Mutating a nanobody against a Morganellaceae cytoplasmic protein

Target, a cytoplasmic protein from Morganellaceae (possibly one domain of it): MDTCPRCRFTEGSITLPAGYQEQTVNIIIAPDAPALNISRDQLVEGEDLARYLTRQKDLLKKGLRDWQLLAEQPATLGDNLLPGMILHSRYRPKKGQQVCQYQAVFLLDEKKALIFTLSSPQAFSDVQRQWLDDCLKSFQF

Starting nanobody, numbered sequentially along the chain: DVQLQASGGGSVQAGGSLRLSCVASQNISLYGFVGWYRQVPGSQRERVALIGPIGTKYAGSVEGRFTISRDNAKNSIYLQMNNLKPEDSAVYYCRASGIHTYWGQGTQVTVSS

Folding the sequences together gives this model.
């Protein structure tokens, strides 16, 4: 049926089967550096960014072992283009292991969040935090 | 807490014009989305016009007739409504959205044939 939507990606597209939803994730990697993921999520009807973040924190707290919110700060994307929040968190998937994260969340439209996640098995350095801030500031449409 | 005060509604004959205003208690340049919505009794609010990070959007039924603008110096959002039709009659609400979403109290627009 020609009314099926397409899932598009760099090399082309495929038919998006009925009942499926597509999600794009960009992964930015370098040797010996934390990986940066860029992901998208949908807000539920009537939800603003504050309520979305409350719901997400509740899900993370229930779903991840020893999840802790270390800090939550306002942020901007681009040169003051979009307001949002950065969450600094940590969890321990196994005894003796940790995953530290920054998650910077911005609304791209009324129902779509754009999420930048930096993850490391070690605590972040000031240089790594500054790198994230610079990436966010460099955003252009 | 942000307060939005909507005004400029009223009664007008079809083909006429109105200019709606919405004054914010805080600097609106810090909001990612500012817009106007409208609602008739028994229906959901519908988006009429939106200034967002990607640009300005209008409902198809008002495109070419309505213009949204903002004045950051006055913390104000405007909706110029031209060539009004009876189907434009509704309560019009301004909206500002960033981390939180805020709504104005509404202003009634009534267009008679």
């Amino acid at each position: 049926m020609d009314t099926c939507p397409r899932c598009r990606f760099t090399e082309g597209s495929i038919t998006l089967p009925a009942g499926y939803q597509e999600q794009t994730v960009n992964i930015i990697i370098a040797p010996d550096a934390p990986a940066l993921n860029i992901s998208r999520d949908q807000l539920v009807e009537g939800e603003d960014l504050a309520r979305y973040l409350t719901r997400q924190k509740d899900l993370l707290k229930k779903g991840l072992r020893d999840w802790q919110l270390l800090a939550e700060q306002p942020a901007t994307l681009g040169d003051n283009l979009l307001p949002g929040m950065i969450l600094h968190s940590r969890y321990r998937p196994k005894k003796g292991q940790q995953v530290c994260q920054y998650q910077a969340v911005f609304l791209l439209d009324e129902k779509k969040a754009l999420i930048f996640t930096l993850s490391s098995p070690q605590a972040f350095s000031d240089v790594q935090r500054q790198w994230l801030d610079d990436c966010l500031k460099s955003f252009q449409f | 807490d942000v307060q939005l005060q909507a005004s400029g509604g009223g009664s007008v004959q079809a083909g006429g014009s109105l200019r709606l205003s919405c004054v914010a208690s805080q600097n609106i340049s810090l909001y990612g989305f500012v817009g106007w919505y409208r609602q008739v009794p028994g229906s959901q609010r519908e988006r009429v016009a939106l200034i967002g990070p990607i640009g300005t959007k209008y409902a198809g039924s008002v495109e070419g007739r309505f213009t949204i603008s903002r004045d950051n110096a006055k913390n104000s959002i405007y909706l110029q409504m031209n060539n009004l039709k009876p189907e434009d009659s509704a309560v019009y609400y301004c909206r500002a959205s960033g981390i939180h979403t805020y709504w104005g109290q509404g202003t009634q627009v009534t267009v008679s044939s």

All structures here are modelled, so every effect on binding is a prediction and not a measurement.

Design 1. Problem: F33L in CDR1 and G98L in CDR3 go into the starting nanobody, which has no reliable pose and so no contacts to assign. True or false: this design is predicted to outperform the start.

Solution: False, it is predicted to underperform. Trading an aromatic ring and a flexible glycine for leucines leaves the pose unsettled, so contacts cannot explain the drop. The start remains the parent, the best design so far and the base for further mutations.

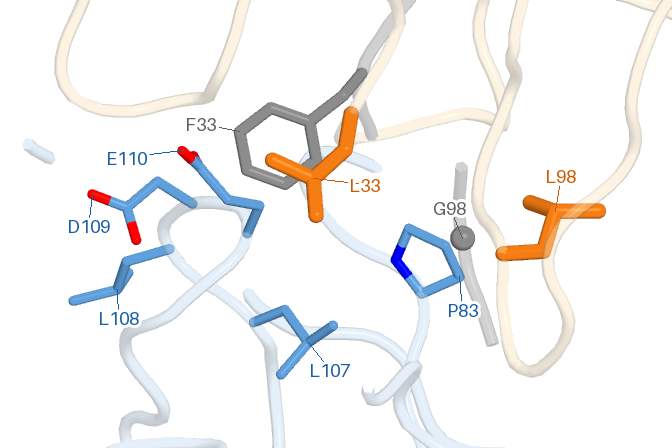
F33L and G98L with target P83 and L107 to E110; in close-ups, old side chains are gray, new ones orange and target residues blue. In every panel, a dashed line is a polar contact in that particular model; the text goes by what most predictions agree on, which may be fewer bonds.

Design 2. Problem: L50N in CDR2 joins G98I and H100N in CDR3, all at positions without known partners. Describe the change in predicted affinity.

Solution: Predicted affinity falls, and the parent stays. The model still cannot place the nanobody with confidence. Replacing G98 restricts the backbone, as in design 1, but either asparagine could also be responsible.

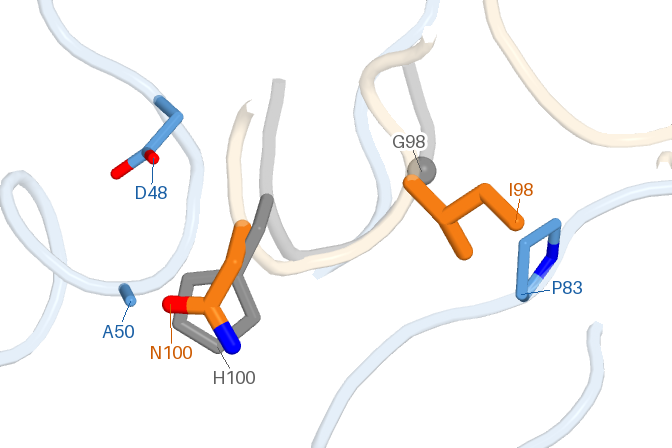
G98I and H100N with target D48, A50 and P83.

Design 3. Problem: L30M, G32F and F33D remodel CDR1, whose contacts are still undefined. Is modelled binding tighter or looser?

Solution: Looser in the model, so the mutations are dropped. The loop gains a ring at 32 and swaps one for a negative charge at 33, but with no trustworthy pose the cause stays open.

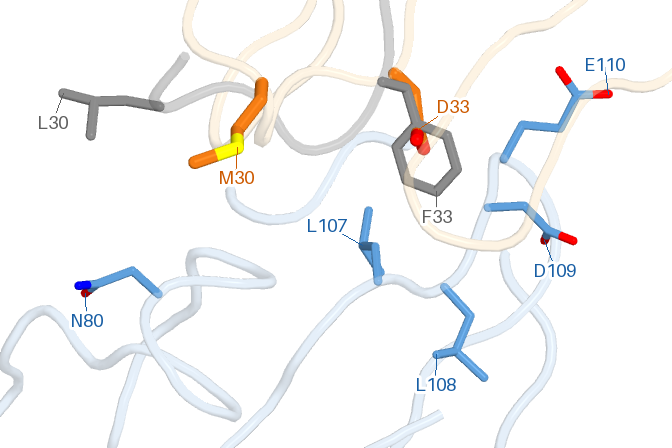
F33D and L30M with target N80 and L107 to E110.

Design 4. Problem: G32D in CDR1, P53K in CDR2 and T101R in CDR3 put charges where no contacts are established. Is the binder predicted to become stickier toward the target?

Solution: No, it is predicted to be less sticky, and the parent stands. No clear binding mode emerges, so the loss cannot be traced to any one charge.

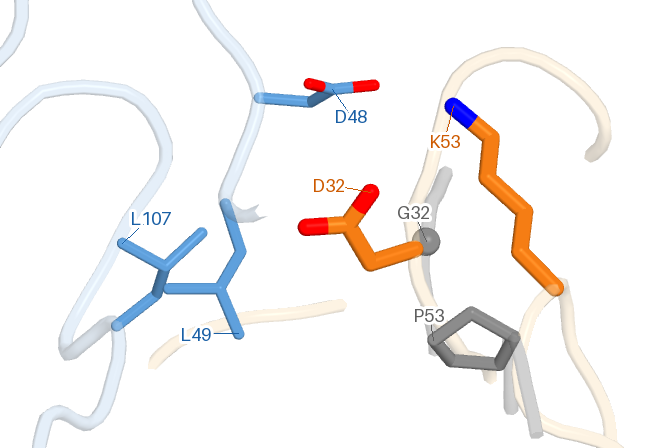
P53K and G32D with target D48, L49 and L107, the old binder laid onto the new pose.

Design 5. Problem: P53V and I54L change neighbouring CDR2 residues, neither with a known partner. True or false: this design is predicted to outperform the parent.

Solution: True, it is predicted to outperform it and becomes the parent. A credible pose appears, with V53 against target L82, L108 and F141, and L54 against target L108 and D109. Valine suits that hydrophobic cluster, and removing proline may let the loop adapt to it, though the two mutations share the credit.

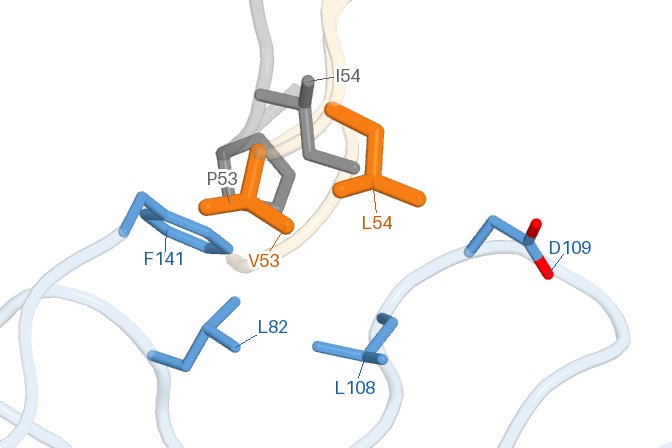
P53V and I54L with target L82, L108, D109 and F141.

Design 6. Problem: R95Y, I99N and H100V alter CDR3. R95 forms a salt bridge with target E110. I99 rests on target A50, G84 and M85 and makes a backbone-to-backbone hydrogen bond with A50, which H100 also contacts. Describe the change in predicted affinity.

Solution: Predicted affinity falls sharply, the pose becomes uncertain, and the parent is kept. Tyrosine cannot make the salt bridge, and polar asparagine probably suits the patch around target M85 poorly. These costs cannot be separated from that of H100V.

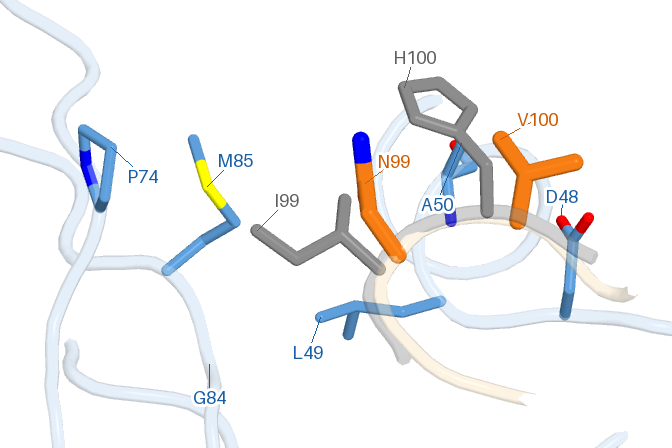
I99N and H100V with target D48 to A50, P74, G84 and M85.

Design 7. Problem: L30A and G32R change CDR1, where L30 grazes target P83 and G32 grazes target L82 and P83. Is modelled binding tighter or looser?

Solution: Much looser in the model, with no dependable pose, so neither mutation is kept. A long, charged arginine may not fit beside these nonpolar residues, although shortening L30 could contribute.

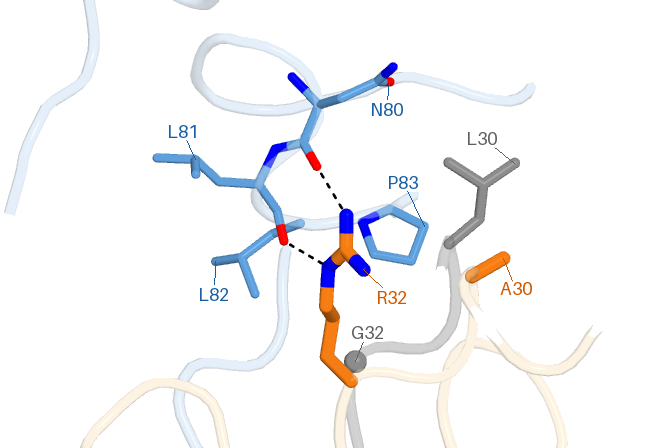
G32R and L30A with target N80 to P83.

Design 8. Problem: Y31L, V53T and T101R touch all three loops. Y31 brushes target P83, V53 sits against target L82, L108 and F141, and the backbone of T101 hydrogen-bonds to target D48. Is the binder predicted to become stickier?

Solution: No, it is predicted to be far less sticky, and the parent stays. The pose is no longer reliable. Threonine has valine's shape but brings a hydroxyl into a hydrophobic cluster, a plausible penalty that is not isolated from the other two mutations.

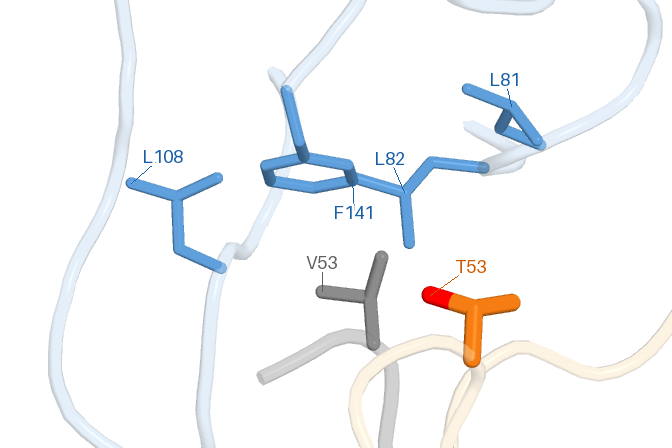
V53T with target L81, L82, L108 and F141, the variant laid onto the earlier design's pose.

Design 9. Problem: G32S in CDR1 accompanies I99L and H100Y in CDR3. G32 skims target L82 and P83, I99 lies on target A50, G84 and M85, and H100 lies on target A50. True or false: this design is predicted to outperform the parent.

Solution: True, it is predicted to outperform it, and all three mutations carry forward. S32 reaches target L107, and Y100 stays on target A50. L99 contacts target L49, A50 and M85 and keeps the backbone bond to A50.

Elsewhere, binder G98 gains a backbone-to-backbone hydrogen bond with target L49, and binder K57 a salt bridge with target D109. Binder F33 shifts from target L107 and L108 to E110, while binder R95 loses its salt bridge. Leucine's different branching may seat CDR3 better, but the gain belongs to the set.

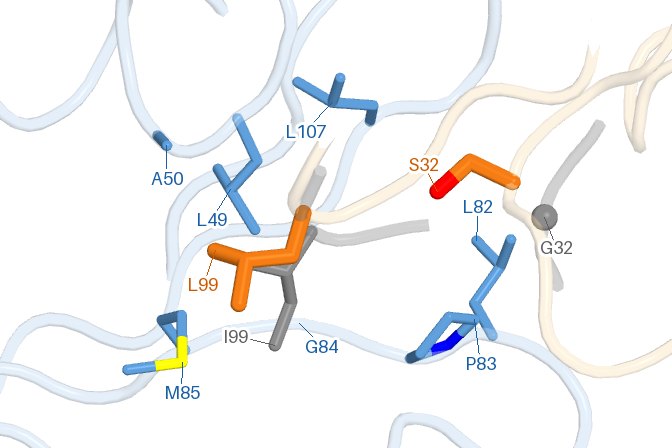
I99L and G32S with target L49, A50, L82 to M85 and L107.

Design 10. Problem: Y31F removes the hydroxyl from a CDR1 ring that only brushes target P83. Describe the change in predicted affinity.

Solution: Predicted affinity rises, and F31 joins the parent. It touches target P83 just as lightly, so the contacts do not explain the gain.

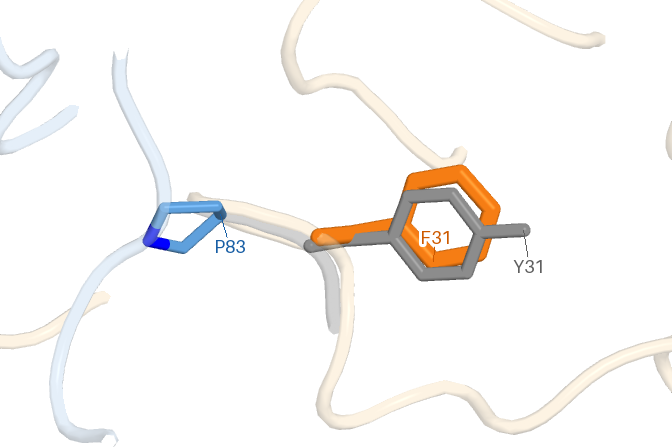
Y31F with target P83.

Design 11. Problem: T101I changes a CDR3 residue that lies against target D48 and hydrogen-bonds to it through the backbone. Is modelled binding tighter or looser?

Solution: Much looser in the model, so T101 stays. I101 keeps both interactions. Binder F33 and L54 even gain contact with target L107 and D109 respectively, and binder Y37 hydrogen-bonds to target E110. The contacts therefore do not account for the loss, though a small polar residue may suit the neighbouring carboxylate better than a hydrocarbon does.

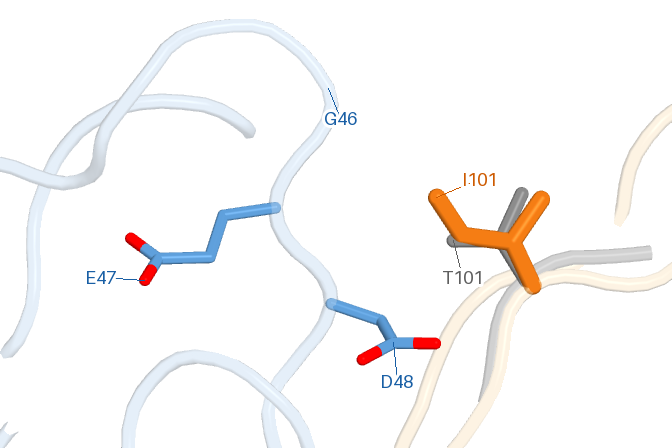
T101I with target G46, E47 and D48.

Design 12. Problem: G52T adds a side chain in CDR2, where glycine scarcely reaches target L108. Is the binder predicted to become stickier?

Solution: Yes, it is predicted to be stickier, and this becomes the parent. T52 rests against target D109. A short polar side chain probably fills spare room beside the aspartate, and it may also steady the loop.

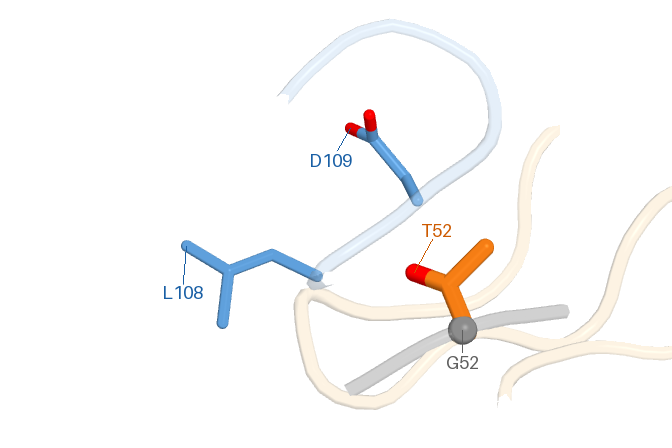
G52T with target L108 and D109.

Design 13. Problem: S29N lengthens a polar CDR1 residue that has only a glancing contact with target P83. True or false: this design is predicted to outperform the parent.

Solution: False, the two are predicted to roughly tie, and the parent is unchanged. N29 is equally peripheral, which probably explains why the swap matters so little.

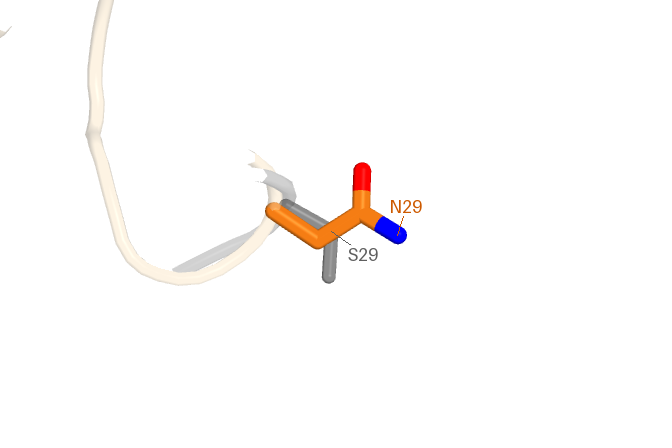
S29N, with no target residue close enough to be drawn.

Design 14. Problem: T52M and V53W in CDR2 come with G98F in CDR3. T52 contacts target D109, V53 contacts target L82, L108 and F141, and G98 shares a backbone hydrogen bond with target L49. Describe the change in predicted affinity.

Solution: Predicted affinity falls steeply, and the mutations are discarded. The model no longer settles on a pose. Each replacement is much larger at a site already close to the target, so crowding is a likely cause, though no single culprit can be named.

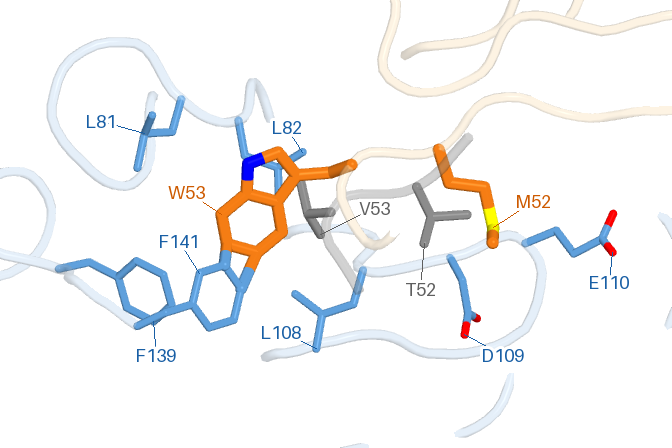
V53W and T52M with target L81, L82, L108 to E110, F139 and F141.

Design 15. Problem: S32V changes a CDR1 serine that, in the current parent, only lightly touches target L82, P83 and L107. Is modelled binding tighter or looser?

Solution: Looser in the model, so S32 is retained. V32 presses more fully on those same residues, yet the extra contact does not help. A branched side chain may strain the loop or crowd a spot that favors something smaller.

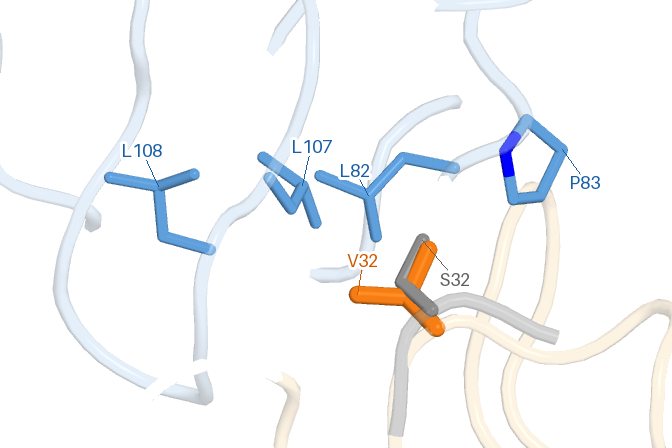
S32V with target L82, P83, L107 and L108.

Design 16. Problem: S29N and L30D in CDR1 are combined with S97V in CDR3. S29 and L30 graze target P83, and S97 has no lasting target contact. Is the binder predicted to become stickier?

Solution: Yes, it is predicted to be stickier, and all three mutations enter the parent. N29 and D30 remain peripheral, V97 lies against target D48, and binder T101 gains a further hydrogen bond to that aspartate. Since S29N alone made little difference, the gain probably comes from S97V, L30D or both. The new contacts point toward valine, without isolating it.

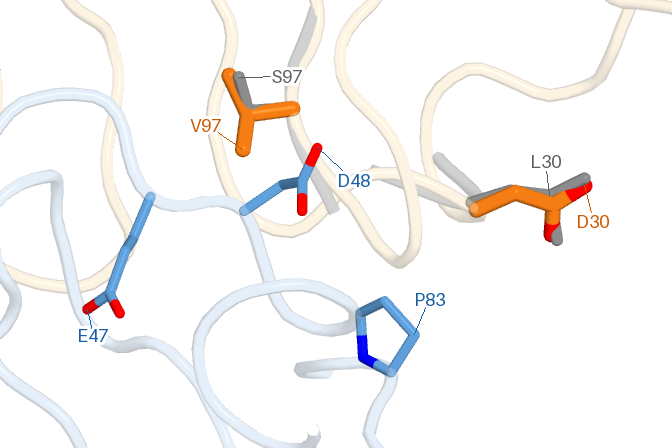
S97V and L30D with target E47, D48 and P83.

Design 17. Problem: F31T removes a CDR1 ring that brushes target P83, and L50F enlarges a CDR2 residue that rests on target E110. True or false: this design is predicted to outperform the parent.

Solution: False, it is predicted to underperform badly, and the parent stays. T31 still brushes target P83, but F50 has no stable target contact. Binder R47 forms a salt bridge with target E45 while coming close to the like charge of target K111, and binder R95 hydrogen-bonds to the backbone of target G46. The larger ring at 50 may displace this side of the interface, although losing F31 could also matter.

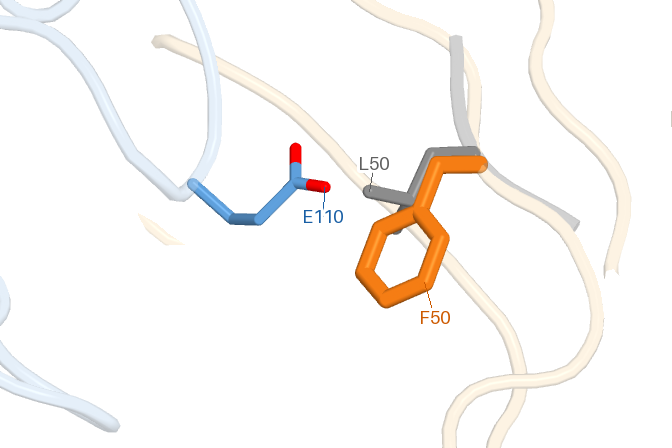
L50F with target E110.

Design 18. Problem: T52G removes the CDR2 side chain that sits against target D109. Describe the change in predicted affinity.

Solution: Predicted affinity falls, so T52 is kept. G52 makes no steady contact, and binder K57 loses a salt bridge with target E110. New contacts of binder R47 with target E110 and binder L54 with target D109 apparently do not compensate. Together with design 12, this supports a contribution from threonine itself.

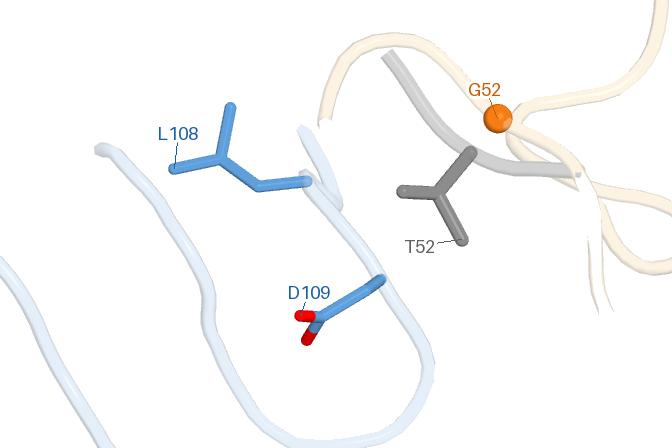
T52G with target L108 and D109.

Design 16 is the best overall, with a confidently modelled interface and far better predicted binding than the start. It carries S29N, L30D, Y31F, G32S, G52T, P53V, I54L, S97V, I99L and H100Y.

Final sequence: DVQLQASGGGSVQAGGSLRLSCVASQNINDFSFVGWYRQVPGSQRERVALITVLGTKYAGSVEGRFTISRDNAKNSIYLQMNNLKPEDSAVYYCRAVGLYTYWGQGTQVTVSS

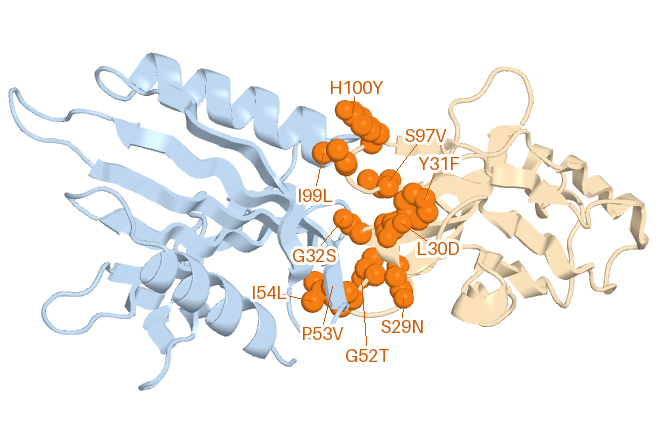
The whole final complex, with the target pale blue, the binder pale orange and side chains that differ from the start as orange spheres.

The predictions favor a binder that covers two hydrophobic patches and complements the acidic residues beside them. In CDR2, medium aliphatic side chains do well: V53 on target L82, L108 and F141, and L54 on target L108. Around target D109 and E110, the model favors a short threonine at binder 52, packing from binder F33 and L50, and positive charges. Binder K57 forms salt bridges with both acids, and framework R47 with target E110.

In CDR3, the predictions favor L99 on target L49, A50 and M85, with Y100 also on target A50. Binder G98 and L99 anchor the loop through backbone hydrogen bonds to target L49 and A50, while binder V97 and the hydrogen-bonding T101 engage target D48. In CDR1, phenylalanine is preferred to tyrosine at 31 and a small serine does well at 32, while 29 accepts serine or asparagine.

The clearest mutations to avoid, each predicted to weaken binding on its own, are T101I, S32V and T52G. Bulky residues at binder 32, 50, 52, 53 or 98 and polar ones at 53 or 99 also look unfavorable, but that evidence comes only from combined mutations.